# Tuning a minibinder against an LC3C-like protein

Target, microtubule-associated protein 1 light chain 3 gamma-like: MPPYEKSMEVMPFKQRKCLATRKDEVCTIRSKFPNKLPVIVERYLREKKLPLLDKSKFLVPNELTLGQFVSLLRSKIALEASQALYLLVSGKNMSCLSASMGEVYSQFRDPDGFLYMTYASQDMFG

Starting binder, 89 residues: MKKFSLWELLKIDTEEDKEEFLDEYEDFMDEEILRILRRMSAKEFSRLIVRFFENKSENGVIYYDDEEYDDYEIEEFFEFAKEEFLKNQ

Predicted starting complex, target first:
């Protein structure tokens, strides 16, 4: 496979789906799951140590803490206890693990209705 | 086997959506279960779908994608529907 095609496989959700499609999905999700938050989690584009998630979409309860969500992500990536995982939203490292996902969503949600998060190892913050 | 995304299941909302889905996948399910599903309203069918996703959740978190590479998802839904019907008798 040419390298260009491989780059297409890691294309960010916002680049793969038009705004109308993304808004329609949020509307559908909110109708069926009014108490869950639609979240997109993607690997930092230049991340080299952490594997890709096999899926990118999460519906998350309002009350779930950021720490609980990080623990879930670590299990989905199959990270060992010694491996660092950092979540970024709007370029900021999300360090307050006691914050609820509802609070994070309220503050940082995209105009399309999704909350976008990026994960990386500490080595990528240089 | 046809590929099926969990997102395609979530998009089912109207009677037309339900009937189109059931027509497409009728060969993959027990005739008794198919008859039961066809008799459901779209609203009841949508609630069944929601319960299926909650059953797959971890700590209330549902993990999914808009592309599907594994036909087992559709069979899992039909098995779930069968169990829900038997449980509600």
């Amino acid at each position: 496979m040419p390298p260009y095609e491989k780059s297409m496989e890691v294309m960010p959700f916002k680049q793969r789906k038009c705004l109308a499609t993304r808004k329609d999905e949020v509307c559908t999700i909110r109708s069926k799951f009014p108490n869950k938050l639609p979240v997109i989690v993607e690997r930092y584009l230049r991340e080299k140590k952490l594997p890709l998630l096999d899926k990118s979409k999460f519906l998350v309860p309002n009350e779930l803490t950021l720490g609980q969500f990080v623990s879930l992500l670590r299990s989905k990536i199959a990270l060992e206890a010694s491996q660092a995982l950092y979540l970024l939203v709007s370029g900021k490292n999300m360090s307050c693990l006691s914050a609820s996902m509802g609070e994070v969503y309220s503050q940082f949600r995209d105009p399309d209705g999704f909350l976008y998060m990026t994960y990386a190892s500490q080595d990528m913050f240089g | 086997m046809k590929k099926f995304s969990l997102w395609e299941l979530l998009k089912i909302d109207t009677e037309e959506d339900k009937e189109e889905f059931l027509d497409e996948y009728e060969d993959f399910m027990d005739e008794e279960i198919l008859r039961i599903l066809r008799r459901m309203s779209a609203k009841e069918f949508s609630r069944l779908i929601v319960r299926f996703f909650e059953n797959k959740s971890e700590n209330g978190v549902i993990y999914y994608d808009d592309e599907e590479y594994d036909d087992y998802e559709i069979e899992e839904f039909f098995e779930f529907a069968k169990e829900e019907f038997l449980k509600n008798q």

The site centred on the target's K57–V60 strand, with I29, K32 and F33 on one side and L72 and K76 on the other. Binder I62 and Y64 paired with that strand, while binder helices 1 and 4 covered the patch around target F33. All structures and binding effects here were predicted by computation, not measured in a lab.

Each variant was compared with the baseline, the best design up to that point. Residues belong to the binder unless labelled as the target's.

## Helix 1 and the flanking loops

The first variant combined M1P, at the N-terminus, with L6F in helix 1. Neither original residue had a steady target contact. With these substitutions, predicted affinity rose, and both were kept. P1 made no lasting contact, while F6 grazed target F33 and L59. The larger ring may have extended the hydrophobic surface, although such light contacts explain little.

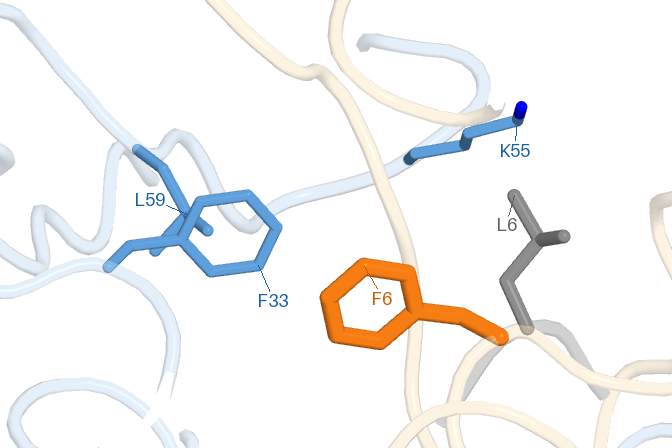
L6F near target F33, K55 and L59, with the old side chain gray, the new one orange and target residues blue. In every panel, a dashed line is a polar contact in that particular model; a bond that most other predictions lack is treated as absent in the text.

Next came two loop substitutions, D13N and D65S. D13 had formed a salt bridge with target K32, and D65 had rested against target K55. Relative to the baseline, the pair strengthened the modelled association and was carried forward. N13 hydrogen-bonded to target K32, and S65 brushed target D54, K55 and K57. Removing a negative charge near target D54 may have helped, but neither substitution was tested alone.

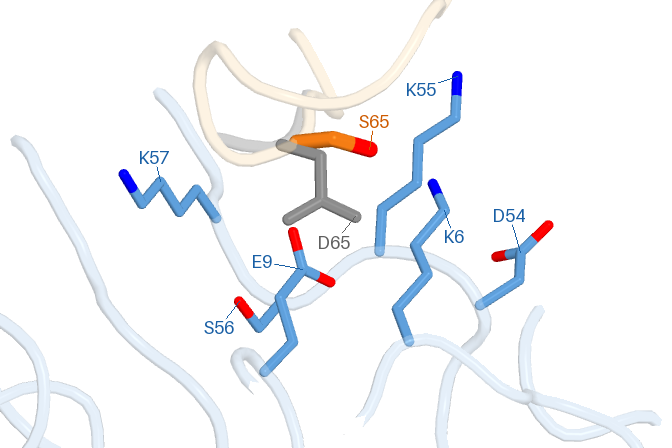
D65S beside target D54, K55, S56 and K57.

## Around target F33 and K55

L10Y, Y63W and D71Q went in together. L10 had lain against target T28, I29, K32 and F33. Y63, on the strand, had hydrogen-bonded to target D54 and touched target K55, F58 and K76, while D71 in helix 5 had paired with target K55. This variant was expected to bind less tightly than the baseline and was dropped. Y10 added hydrogen bonds to the target backbone, but W7 lost target T28 and I29, suggesting crowding. The loss of the target D54 hydrogen bond and K55 salt bridge could also have mattered.

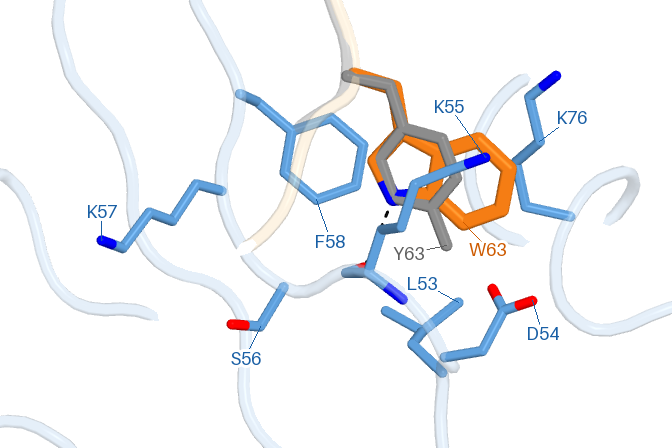
Y63W among target D54, K55, F58 and K76.

F53W enlarged a helix 4 ring that touched target F33, and D71E lengthened the acid paired with target K55. The variant showed poorer predicted binding. Both new residues kept those partners, but L10 lost its backbone hydrogen bond to target K32, and Y63 its packing against target D54. The added bulk perhaps shifted nearby contacts.

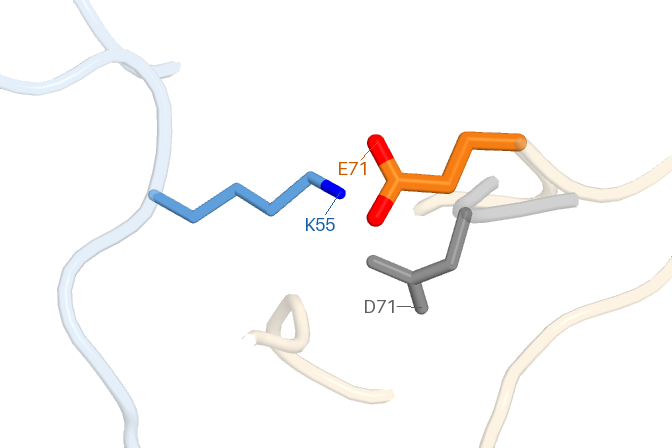
D71E next to target K55.

L10N replaced the leucine covering the target's T28–F33 patch, and Y69L replaced a loop tyrosine touching target E9. With both, computed affinity stayed about where it was, so the baseline stood. N10 retained only target F33, and L69 had no steady partner. F6 settled against target F33, possibly making up for some of the loss.

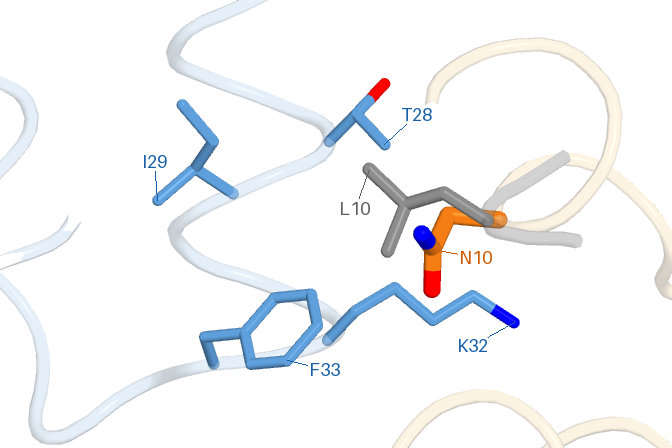
L10N facing target T28, I29, K32 and F33.

## The paired strand and the loop before it

Y63E and Y64H changed both strand tyrosines. Y63 had hydrogen-bonded to target D54 and the K55 backbone, while Y64 had lain along target K57, F58 and L59. The pair did not appreciably alter the predicted association and was not kept. E63 exchanged those hydrogen bonds for a salt bridge with target K76. H64 lost target F58 but preserved the backbone pairing, so gains and losses may have balanced.

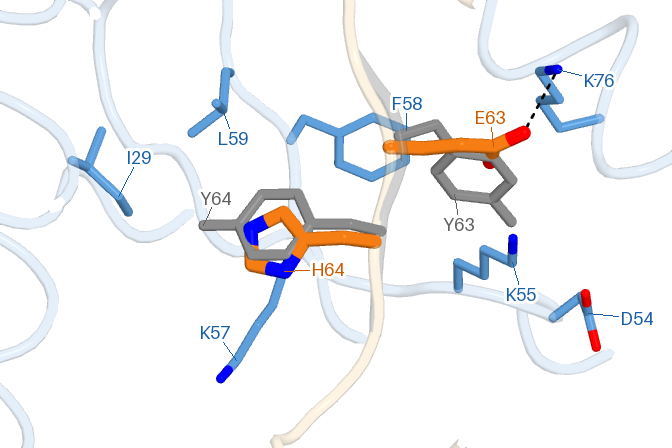
Y63E and Y64H with target D54, K55, K57, F58, L59 and K76.

E58M and V61F altered the preceding loop, where E58 had touched target L72 and paired with target K76, and V61 had nestled against target F58, V60 and L72. This variant was predicted to bind far less tightly than the baseline. M58 could not form the salt bridge, and F61 lost target F58. A phenyl ring plausibly fitted poorly in the valine's space, though the two effects were not separated.

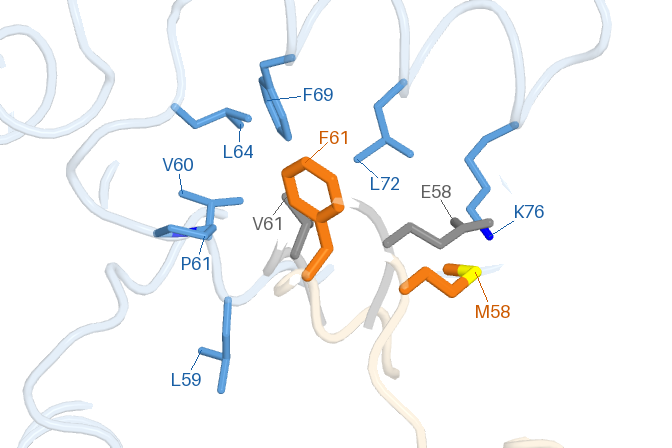
V61F and E58M near target V60, L64, L72 and K76.

I12M, V61A and Y64F followed. I12 had made a backbone hydrogen bond to target K32, and both V61 and Y64 had leaned on the target strand. Modelled binding was poorer. M12 and A61 made only glancing contacts, and F64 kept its backbone pairing but lost target F58. Alanine was probably too small to replace valine's packing, although any of the three could have contributed.

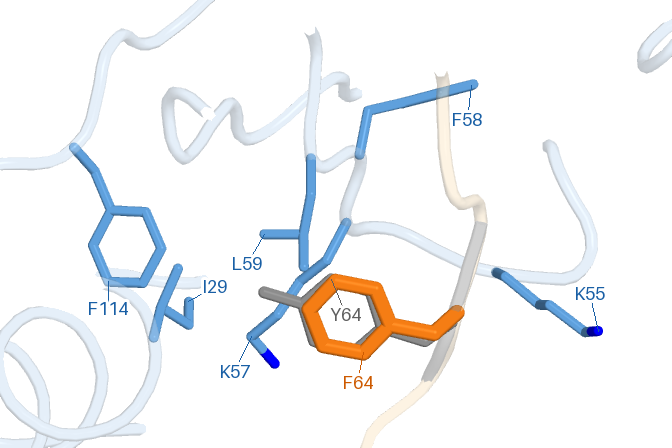
Y64F beside target I29, K57, F58 and L59.

## Helix 4 and the strand

N13D, V50Q and E58R changed a hydrogen-bond partner of target K32, a helix 4 valine against target K32 and F33, and the acid paired with target K76. With all three, predicted affinity hardly moved, and none was retained. D13 restored its salt bridge, Q50 hydrogen-bonded to the target K32 backbone, and R58 reached target S75. These polar contacts may have offset the lost pairing with target K76.

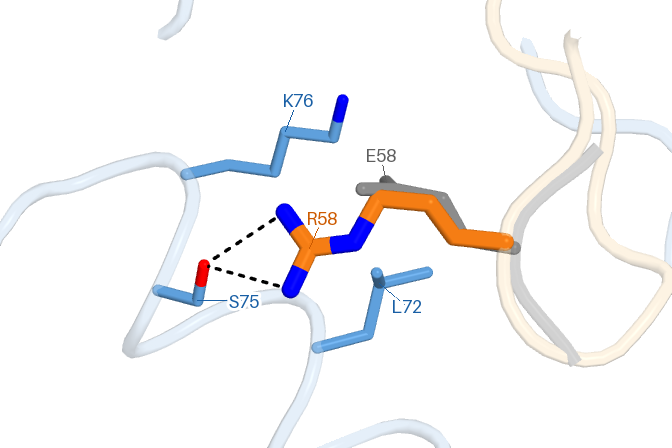
E58R near target L72, S75 and K76.

Another variant carried F6Y, S46D and I62V. F6 had skimmed target L59 and S46 target K32, whereas I62 had packed against target F33, K36 and L59. Relative to the baseline, the set weakened the computed association. D46 gained a salt bridge with target K32, but Y6 had no steady contact, and W7 and L10 lost some of theirs. V62 stayed paired with target L59 yet no longer reached target F33 or K36, suggesting that isoleucine's extra carbon helped connect the strand to that patch.

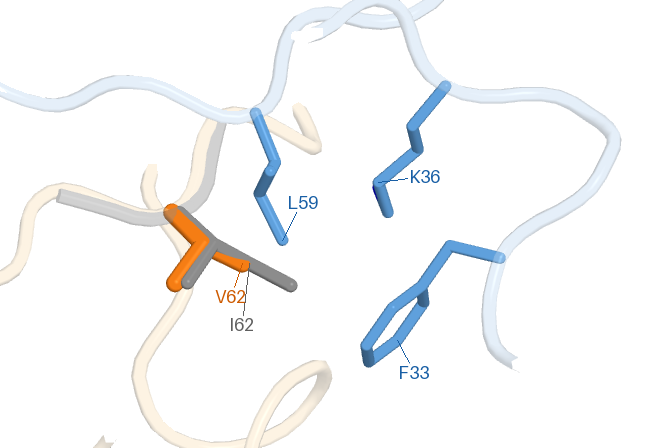
I62V with target F33, K36 and L59.

V50D, Y64N and D71S replaced the valine against target K32 and F33, the ring along target K57–L59, and the acid paired with target K55. The variant was expected to bind less tightly than the baseline. D50 formed a salt bridge with target K32 but gave up its packing, N64 made only backbone hydrogen bonds, and S71 lost contact. W7 also shifted from the target helix toward the strand. The new polar bonds apparently could not repay the lost packing.

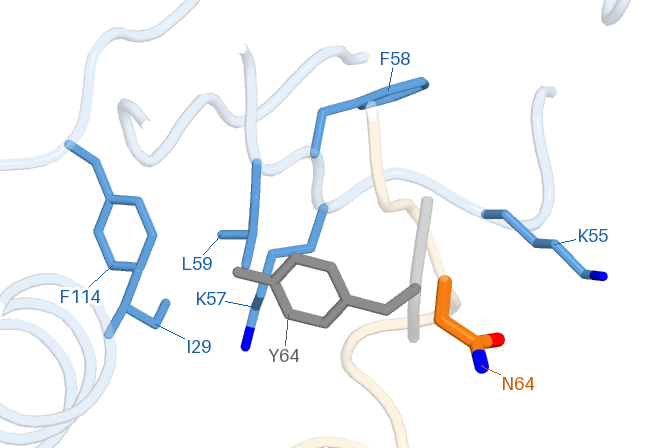
Y64N among target I29, K57, F58 and L59.

G60W added a side chain to a loop position whose backbone bonded to target K36, while Y63Q removed the ring that reached target D54. Predicted binding was poorer. W60 kept its backbone bond and touched target P61, and Q63 hydrogen-bonded to target K76 instead of D54. However, E54 lost its salt bridge with target K36. Glycine may have allowed a loop shape that was harder for tryptophan to adopt.

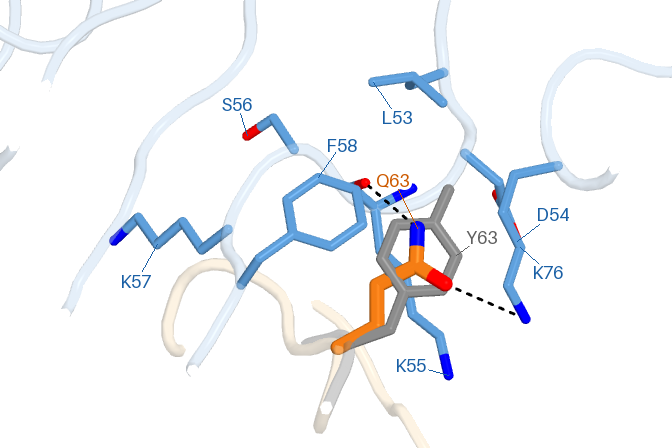
Y63Q beside target D54, K55, F58 and K76.

V50T and F53H made helix 4 more polar at two positions that had touched target F33. With this pair, modelled affinity remained about the same, and the baseline was unchanged. T50, similar in shape to valine, still contacted target K32 and F33, while H53 only brushed target F33. Close packing at position 53 therefore seemed dispensable.

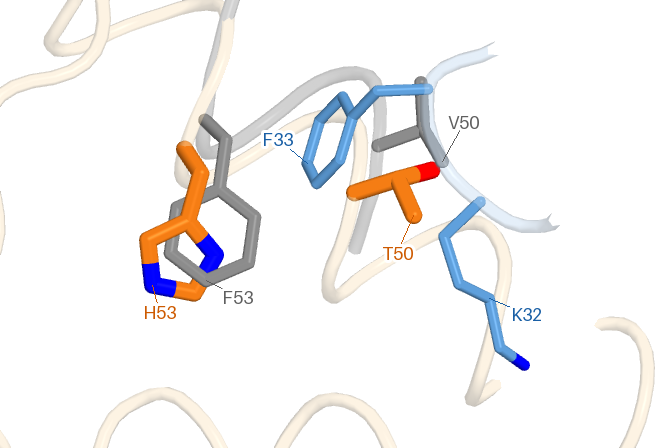
V50T and F53H facing target K32 and F33.

## The charged rim

W7V and E8D in helix 1 were combined with Y63E. W7 had covered target E25, T28 and I29, E8 had no steady partner, and Y63 had spanned target D54, K55, F58 and K76. Together they strengthened the predicted association, and this variant became the baseline. V7 touched only target E25, D8 stayed clear, and E63 again formed a salt bridge with target K76. Elsewhere, F6 packed against target L59, K11 met target T28, and Y64 hydrogen-bonded to target E25.

An acid plausibly suited the space between two target lysines, and a smaller residue 7 may have let helix 1 resettle. Still, Y63E had made no clear difference alongside Y64H, so the credit belonged to the combination.

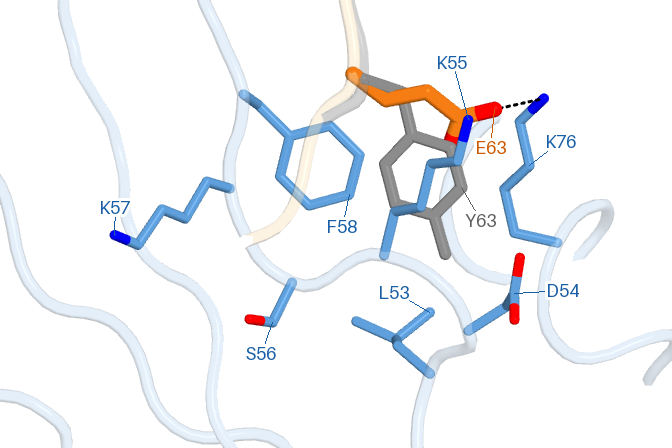
Y63E with target D54, K55, F58 and K76.

N13D, V50F and D66Q were tried on this baseline. N13 had hydrogen-bonded to target K32, and V50 had touched target K32 and F33. Loop residue D66 had formed salt bridges with target R16 and K57, close to the like-charged target E25. The variant was predicted to bind far less tightly. D13 regained its salt bridge, F50 lost target K32, and Q66 traded its salt bridges for hydrogen bonds to target R16 and S56. E54, V61 and S65 also lost contacts, as might happen if a bulky F50 displaced the binder.

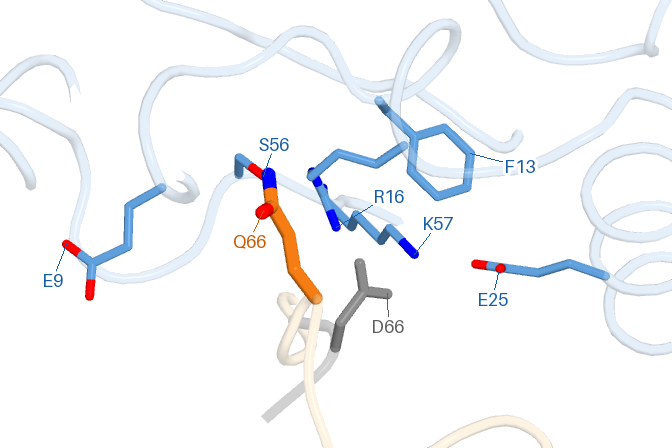
D66Q near target R16, E25, S56 and K57.

E58M with D66Q removed the acids paired with target K76 and with target R16 and K57. This variant showed essentially unchanged computed binding and was not adopted. M58 grazed target K76, while Q66 hydrogen-bonded to target R16 and lay against target F13 and K57. Relief of repulsion from target E25 may have offset the lost salt bridges. This tolerance pointed toward V61F and V50F in the two large drops, without isolating either.

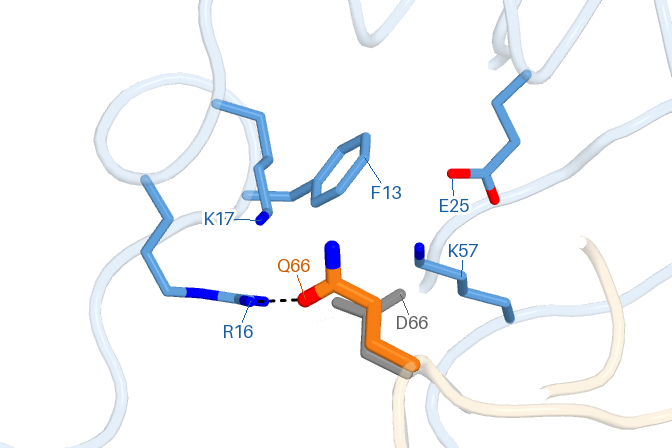
D66Q with target F13, R16, K17, E25 and K57.

## The interface as a whole

The best design carried M1P, L6F, W7V, E8D, D13N, Y63E and D65S. It was predicted to bind far better than the start, with a confidently modelled interface.

Final binder: PKKFSFVDLLKINTEEDKEEFLDEYEDFMDEEILRILRRMSAKEFSRLIVRFFENKSENGVIEYSDEEYDDYEIEEFFEFAKEEFLKNQ

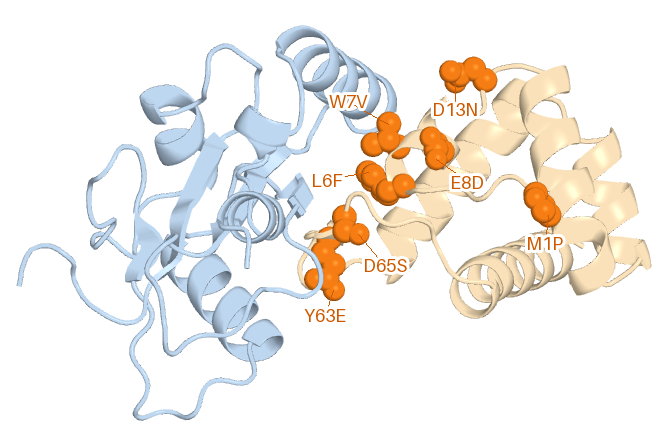
The final complex, with the target pale blue, the binder pale orange and side chains that differ from the start as orange spheres.

The predictions favored a strand paired with target K57 and L59, with valine at 61, isoleucine at 62 and a ring at 64, where tyrosine was retained and histidine tolerated. Beside it, F6, L10 and a compact residue at 50 covered target F33, although position 10 also accepted asparagine in one combination.

Around that core, they favored acidic or polar partners for the basic rim: N13 for target K32, E54 for target K36 and E63 for target K76. The acids at 58 and 66 appeared replaceable, and an extra salt bridge did not rescue variants that lost packing.

Because substitutions always came in groups, the cautions are inferences. The predictions argued most strongly against phenylalanine at 50 or 61, and also against trimming 61 or 62, removing the ring at 64, or placing tryptophan at 53, 60 or 63.